User: The target is bacterial holo-[acyl-carrier-protein] synthase: MIKGIGIDIVRIARMEQAIARWGTPFLTRIFHPEEIAYSQRQARPGQHFSARFAAKEALLKSLQTGIGSGIAWREIVVRTAPNGAPRLDLQGKARCIAEARGVRQIYLSLSHDQDYAIAQVILEGENR

The starting nanobody, numbered sequentially along its chain, is: EVQLVESGGGLVQAGGSLRLSCVASGINIGLSMLAWYRQPPGNERDWVATIAGDYQKYADSVKGRFTVSRDNAKNTLYLQMNSLEPEDTATYYCWDFFSDIWGQGTLVTVSS

The predicted pose of the binder on its target:
Amino acid sequence: MIKGIGIDIVRIARMEQAIARWGTPFLTRIFHPEEIAYSQRQARPGQHFSARFAAKEALLKSLQTGIGSGIAWREIVVRTAPNGAPRLDLQGKARCIAEARGVRQIYLSLSHDQDYAIAQVILEGENR
Amino acid sequence: EVQLVESGGGLVQAGGSLRLSCVASGINIGLSMLAWYRQPPGNERDWVATIAGDYQKYADSVKGRFTVSRDNAKNTLYLQMNSLEPEDTATYYCWDFFSDIWGQGTLVTVSS
Repeated sequence: MIKGIGIDIVRIARMEQAIARWGTPFLTRIFHPEEIAYSQRQARPGQHFSARFAAKEALLKSLQTGIGSGIAWREIVVRTAPNGAPRLDLQGKARCIAEARGVRQIYLSLSHDQDYAIAQVILEGENR
Repeated sequence: EVQLVESGGGLVQAGGSLRLSCVASGINIGLSMLAWYRQPPGNERDWVATIAGDYQKYADSVKGRFTVSRDNAKNTLYLQMNSLEPEDTATYYCWDFFSDIWGQGTLVTVSS
């Protein structure tokens, strides 16, 4: 059973401007250390940060909730599977909320062009 | 829906003080990353101050005179402006990074 769908689009220039203006305090508030390490190794880090932020936003929309529910941004972690596909790993409050709603599987797709990054999340779970 | 509503602008003499408020709805400002910008007449918007968690940062032109703060219970962002100068005359905007939403602005005029 589909438990939720979320999509988000992030203007890469906005992310790059925020990183330039606010620096490391900005990055560490939003991104898990593994996400930071991965993104900073890439040729265009802002593109990868934007995709990960879009993924976090899409996940929150799919749960019909926001950061005001006590979820920290870093609890919604984008990881890379062995086959190179991105996936979401939920920690802390984010995981608890998803489990309470009967979410069993989380599907993530990312895409980008020069100006935008987009993420789509589909939640699958128990029939309730 | 995210909405930001600035208030507290007005006419003030040089050397005076003024406190701006930005009341937020649709976000929890304690968890957000917020900034004040200002747009002097006929010019581009300039960054003034940023607040996120315990982090605060100020433009050099306002450092020591302006203080950004928030009241989580009222979901309100503040900008305390002291020792105002005529060059501080501008429309002041609050901005939320996560939603990319701007307020409509509040005009501050500093007279000699």

Expert: All structures and effects here are computer predictions, with no laboratory measurement behind them.

User: In the binder's CDR3, Phe97 makes a backbone hydrogen bond to target Arg14 and packs against Arg14, Met15, Ala18, Trp22, Phe26 and Phe53. Is Phe97Trp beneficial, detrimental or neutral?

Expert: Beneficial, as predicted. Trp97 keeps those contacts and adds target Ile30, while binder Met33 loses touch with Arg29 and Ile30. The larger ring probably fills this mostly hydrophobic pocket better. This becomes the parent sequence.

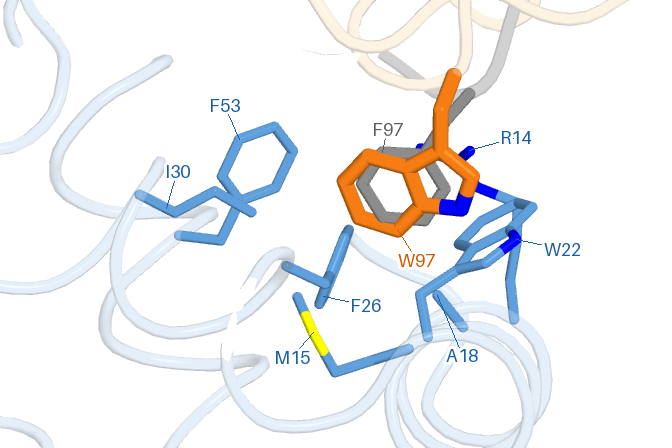
Phe97Trp, with the old side chain gray, the new one orange, and target residues including Trp22, Phe26 and Ile30 blue. The close-ups each come from a single predicted structure, whose polar contacts are dashed; only those that persist from model to model count as bonds in the text.

User: Binder Asn28 grazes target Ile67 and Gly68, and binder Gly53 grazes Arg29. How do Asn28Gln and Gly53Val together affect binding?

Expert: Unfavourably: predicted binding suffers, so both are dropped. Gln28 has no stable contact and Val53 rests against Arg29. Among other shifts, binder Gly30 loses its backbone hydrogen bond to Arg29. That may contribute, but neither change can be blamed individually.

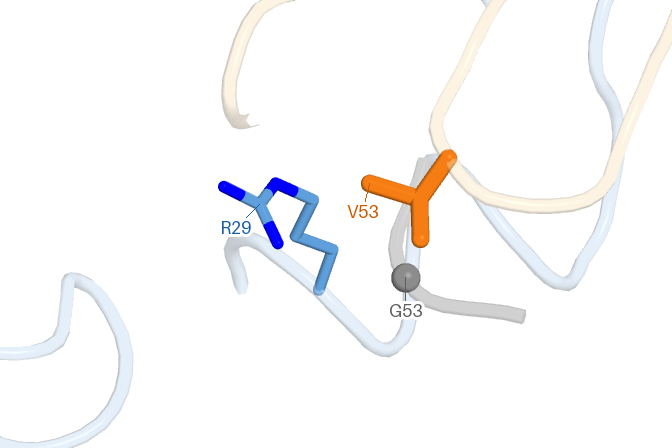
Gly53Val beside target Arg29.

User: Binder Trp97 occupies the pocket around target Trp22, Phe26 and Phe53. Tighter or looser binding after Trp97Tyr?

Expert: Much looser, the prediction suggests, and no reliable binding pose emerges. Since phenylalanine fits here, tyrosine's hydroxyl is the likely problem: burying it without a hydrogen-bond partner is costly. Trp97 stays.

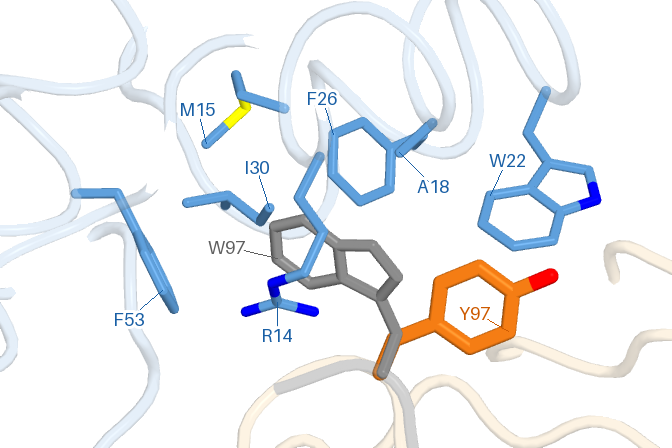
Trp97Tyr overlaid on the parent's pose, with target residues including Trp22, Phe26 and Phe53.

User: In CDR1, binder Gly30 hydrogen-bonds to target Arg29 through its backbone. Which label fits Gly30Ser?

Expert: Neutral, by prediction. Ser30 makes the same bond, and its side chain apparently adds nothing. The parent keeps glycine.

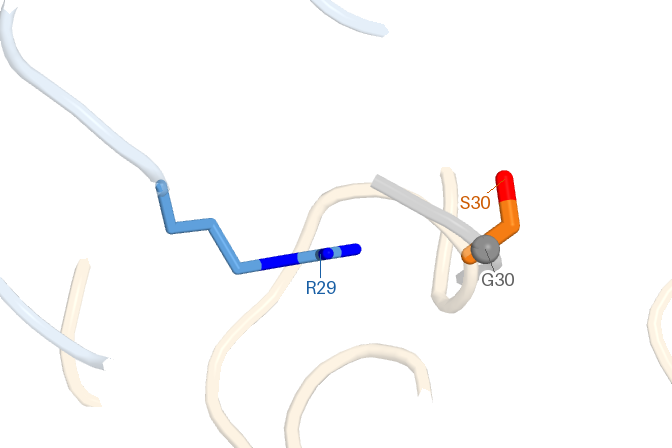
Gly30Ser beside target Arg29.

User: Binder Trp97 also lies against target Met15 and Ala18. How would you characterise Trp97Ser?

Expert: Strongly unfavourable for predicted binding, and it is discarded. The binder cannot be placed with confidence. A small polar side chain presumably leaves the pocket empty.

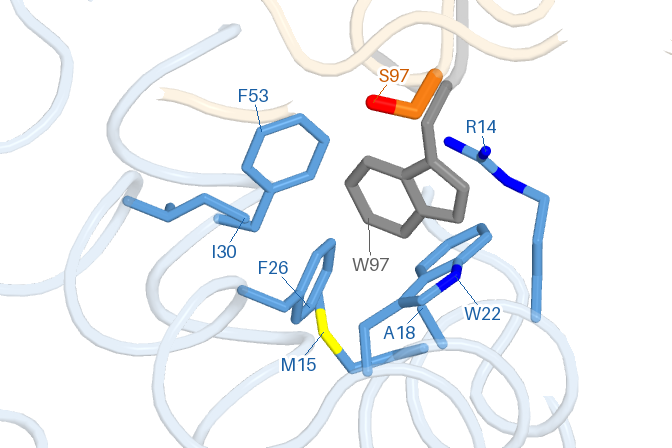
Trp97Ser overlaid on the parent's pose, with target residues including Met15, Ala18 and Trp22.

User: Does Trp97Met, replacing the ring that touches target Phe26, Ile30 and Phe53, tighten or loosen binding?

Expert: It is predicted to loosen it greatly, again leaving no trustworthy pose. Hydrophobicity alone seems insufficient, as a flexible chain lacks the broad, flat face of phenylalanine or tryptophan. Trp97 remains.

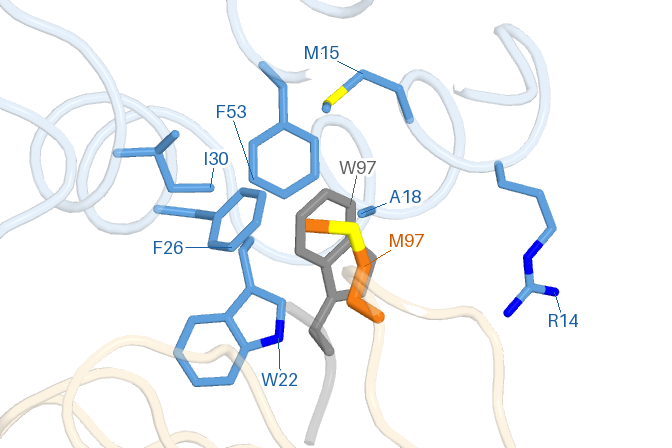
Trp97Met with target residues including Phe26, Ile30 and Phe53.

User: Binder Gly26, in CDR1, has no lasting contact with the target. Is Gly26Lys beneficial, detrimental or neutral?

Expert: The prediction is neutral. Lys26 finds no partner either, probably because it sits too far from the target. The parent sequence is unchanged.

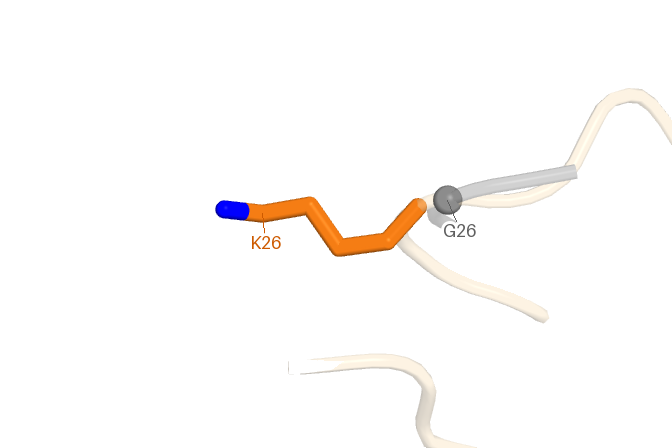
Gly26Lys, with no target residue near enough to draw.

User: In CDR2, binder Ala52 only brushes target Arg29. What is the effect of Ala52Met?

Expert: Favourable: computed binding improves. Met52 lies against target Trp22, Pro25 and Phe26, so its length seems to cover a hydrophobic patch beyond alanine's reach. It joins the parent sequence.

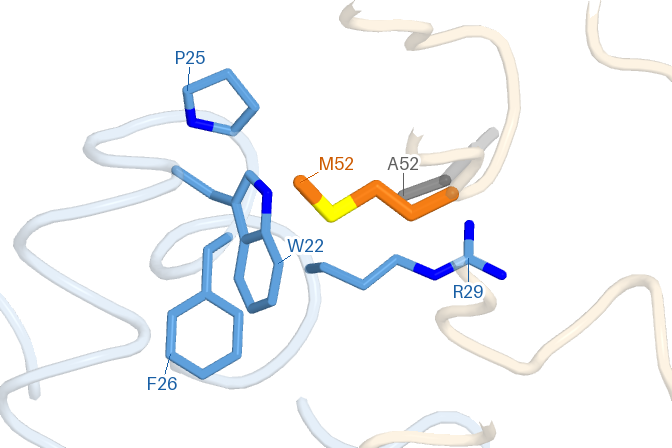
Ala52Met with target Trp22, Pro25, Phe26 and Arg29.

User: Nearby, binder Tyr55 rests on target Pro25. Tighter or looser after Tyr55Trp?

Expert: Neither, really, in the prediction. Trp55 touches target Trp22 as well as Pro25, but the extra contact brings no clear gain. Tyr55 stays.

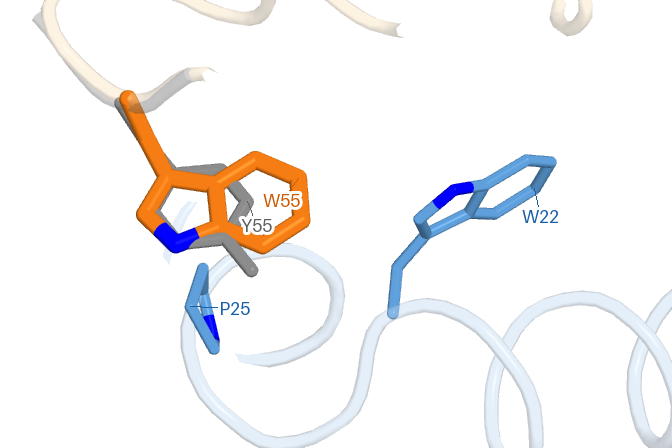
Tyr55Trp with target Trp22 and Pro25.

User: In CDR1, binder Met33 contacts target Trp22 and Phe26. Which label does Met33Ile get?

Expert: Beneficial, according to the prediction. Ile33 keeps both contacts and adds target Arg29, while binder Trp97 picks up Ile30 again. The stiffer, branched side chain may fit this helical surface more snugly. Ile33 is carried forward.

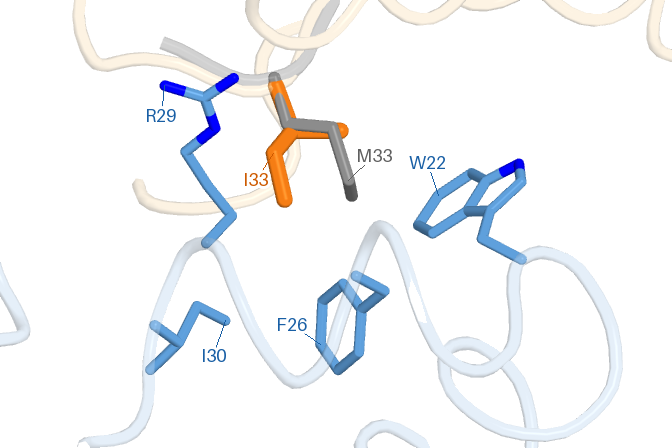
Met33Ile with target Trp22, Phe26, Arg29 and Ile30.

User: Binder Leu31 now just skims target Arg29, while binder Thr50 packs against and hydrogen-bonds to Trp22. Characterise the step combining Leu31Ser and Thr50Val.

Expert: Favourable for modelled binding, and both enter the parent sequence. Ser31 lightly touches target Arg29 and Ile67. Val50 gives up the hydrogen bond but still contacts Trp22, which binder framework Trp47 now reaches too. More hydrophobic surroundings may suit Trp22, though this step cannot separate the two changes.

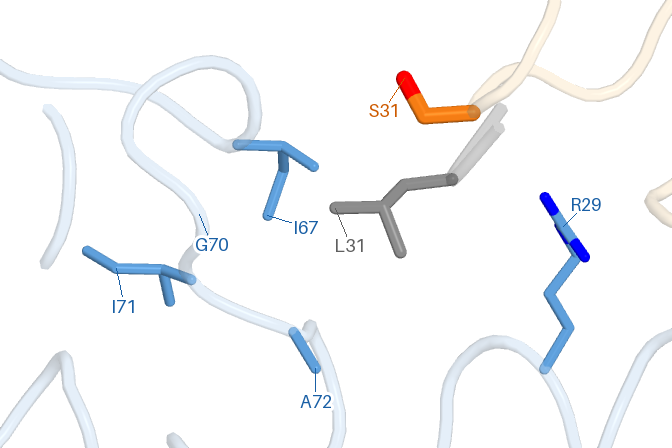
Leu31Ser with target residues including Arg29 and Ile67.

User: In CDR3, binder Phe98 sits against target Ile30, Phe53 and Trp73. Tighter or looser after Phe98Val?

Expert: Tighter, as computed. Val98 retains only Trp73, but three other binder contacts form: Ser31 with target Ile67, Ile33 with Ile30, and Ala35 with Trp22. Removing the ring plausibly lets its neighbours settle closer. Val98 is kept.

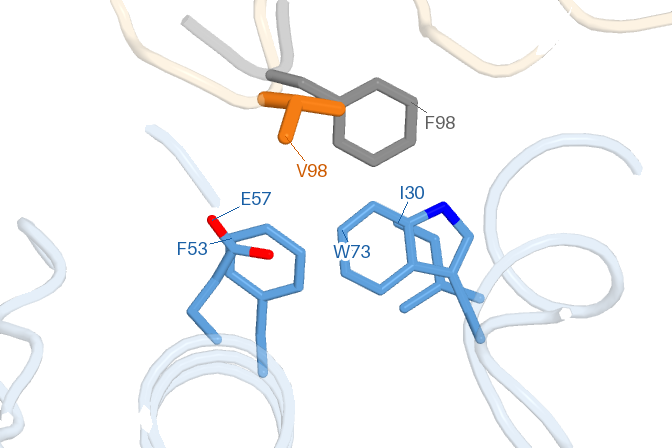
Phe98Val with target Ile30, Phe53, Glu57 and Trp73.

User: Binder Ser31 now touches target Ile67 and has a backbone hydrogen bond to Arg29. Is Ser31Pro beneficial, detrimental or neutral?

Expert: Neutral, as modelled. Pro31 preserves both interactions. Proline has no backbone NH, so the bond presumably uses the carbonyl oxygen. Ser31 stays.

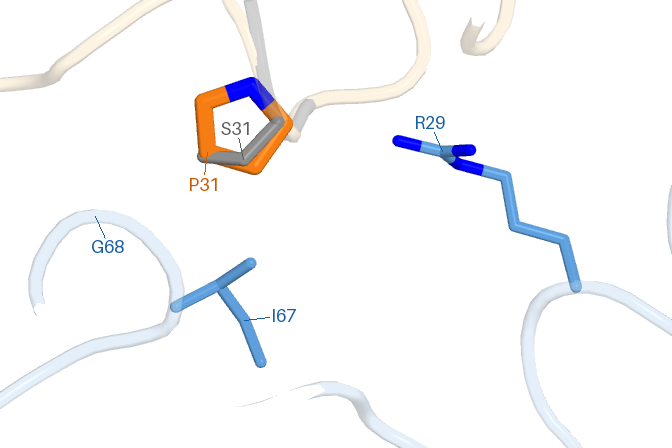
Ser31Pro with target Arg29, Ile67 and Gly68.

User: At that same spot by target Arg29 and Ile67, what is the effect of Ser31Thr?

Expert: Neutral: predicted binding is essentially unaltered. Thr31 makes the same contacts, and its extra methyl group seems to matter little. It is not adopted.

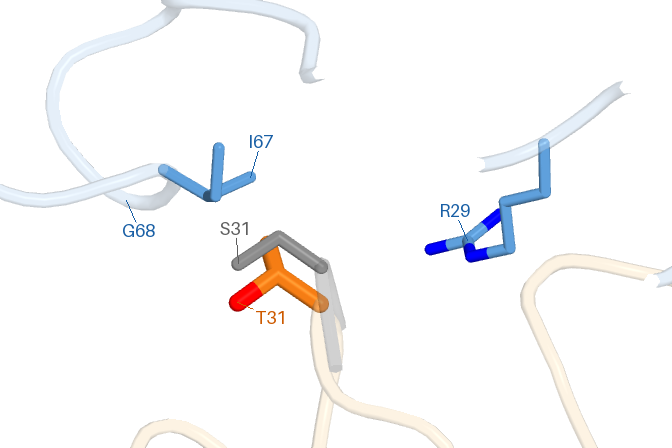
Ser31Thr with target Arg29, Ile67 and Gly68.

User: And is binding tighter or looser when Ser31Asp places a charge beside those two target residues?

Expert: Neither is predicted. Asp31 keeps Ile67 and trades the Arg29 bond for one to target Gly68's backbone, perhaps an even exchange. The parent keeps serine.

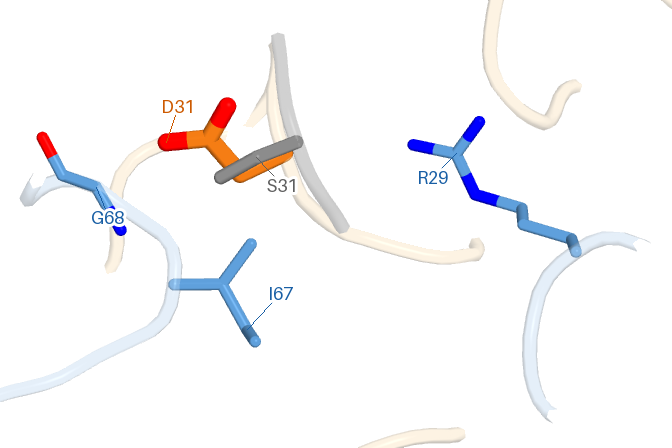
Ser31Asp with target Arg29, Ile67 and Gly68.

User: Binder Tyr55 touches target Pro25, and binder Val98 touches Trp73. Which label fits Tyr55Phe with Val98Thr?

Expert: Neutral in the prediction, so neither is kept. Both contacts persist, and binder Ile33 also reaches Trp73. Each replacement has nearly the original shape, which may explain the tolerance, although opposing effects could cancel.

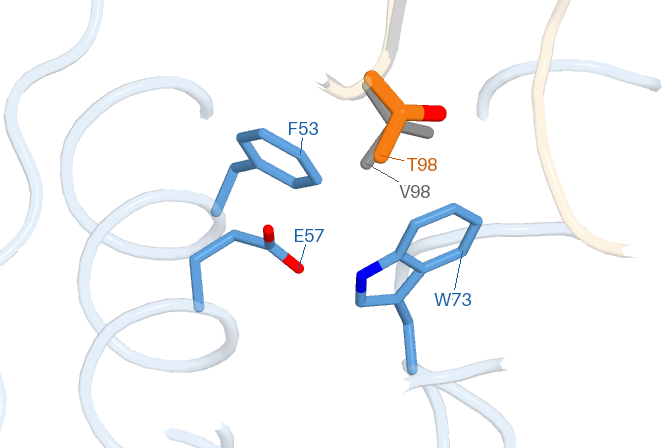
Val98Thr with target Phe53, Glu57 and Trp73.

User: Which design comes out best overall?

Expert: The one carrying Leu31Ser, Met33Ile, Thr50Val, Ala52Met, Phe97Trp and Phe98Val. Its interface is confidently modelled, and it is predicted to bind far better than the start.

Its sequence is: EVQLVESGGGLVQAGGSLRLSCVASGINIGSSILAWYRQPPGNERDWVAVIMGDYQKYADSVKGRFTVSRDNAKNTLYLQMNSLEPEDTATYYCWDWVSDIWGQGTLVTVSS

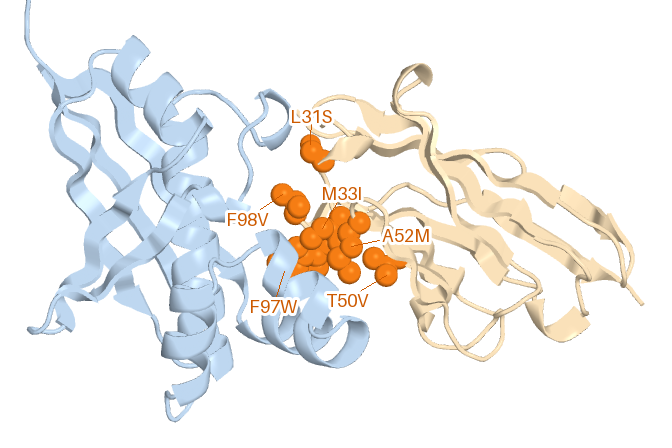
The final complex, with the target pale blue, the binder pale orange and the changed side chains as orange spheres.

User: What does this target want from a binder?

Expert: Above all, the predictions favour a large, mostly nonpolar aromatic at binder position 97, among target Met15, Ala18, Trp22, Phe26, Ile30 and Phe53. Tryptophan beats phenylalanine, while tyrosine, serine and methionine are to be avoided.

Around it, they favour hydrophobic cover for target Trp22 and Phe26: isoleucine at binder 33 and methionine at 52, with Val50 also against Trp22, though never tested alone. At 98, compact valine is preferred to bulky phenylalanine.

Polar contacts complete the modelled interface. Binder Asp100 forms salt bridges with target Arg11 and Arg14, and binder Tyr37 and Lys57 hydrogen-bond to Arg21, although no step tests their importance. Binder positions 26, 30, 31 and 55 tolerate the alternatives tried, whereas Gln28 paired with Val53 is disfavoured. The predictions reward a close hydrophobic fit around position 97 more than added bulk or charge at the edges.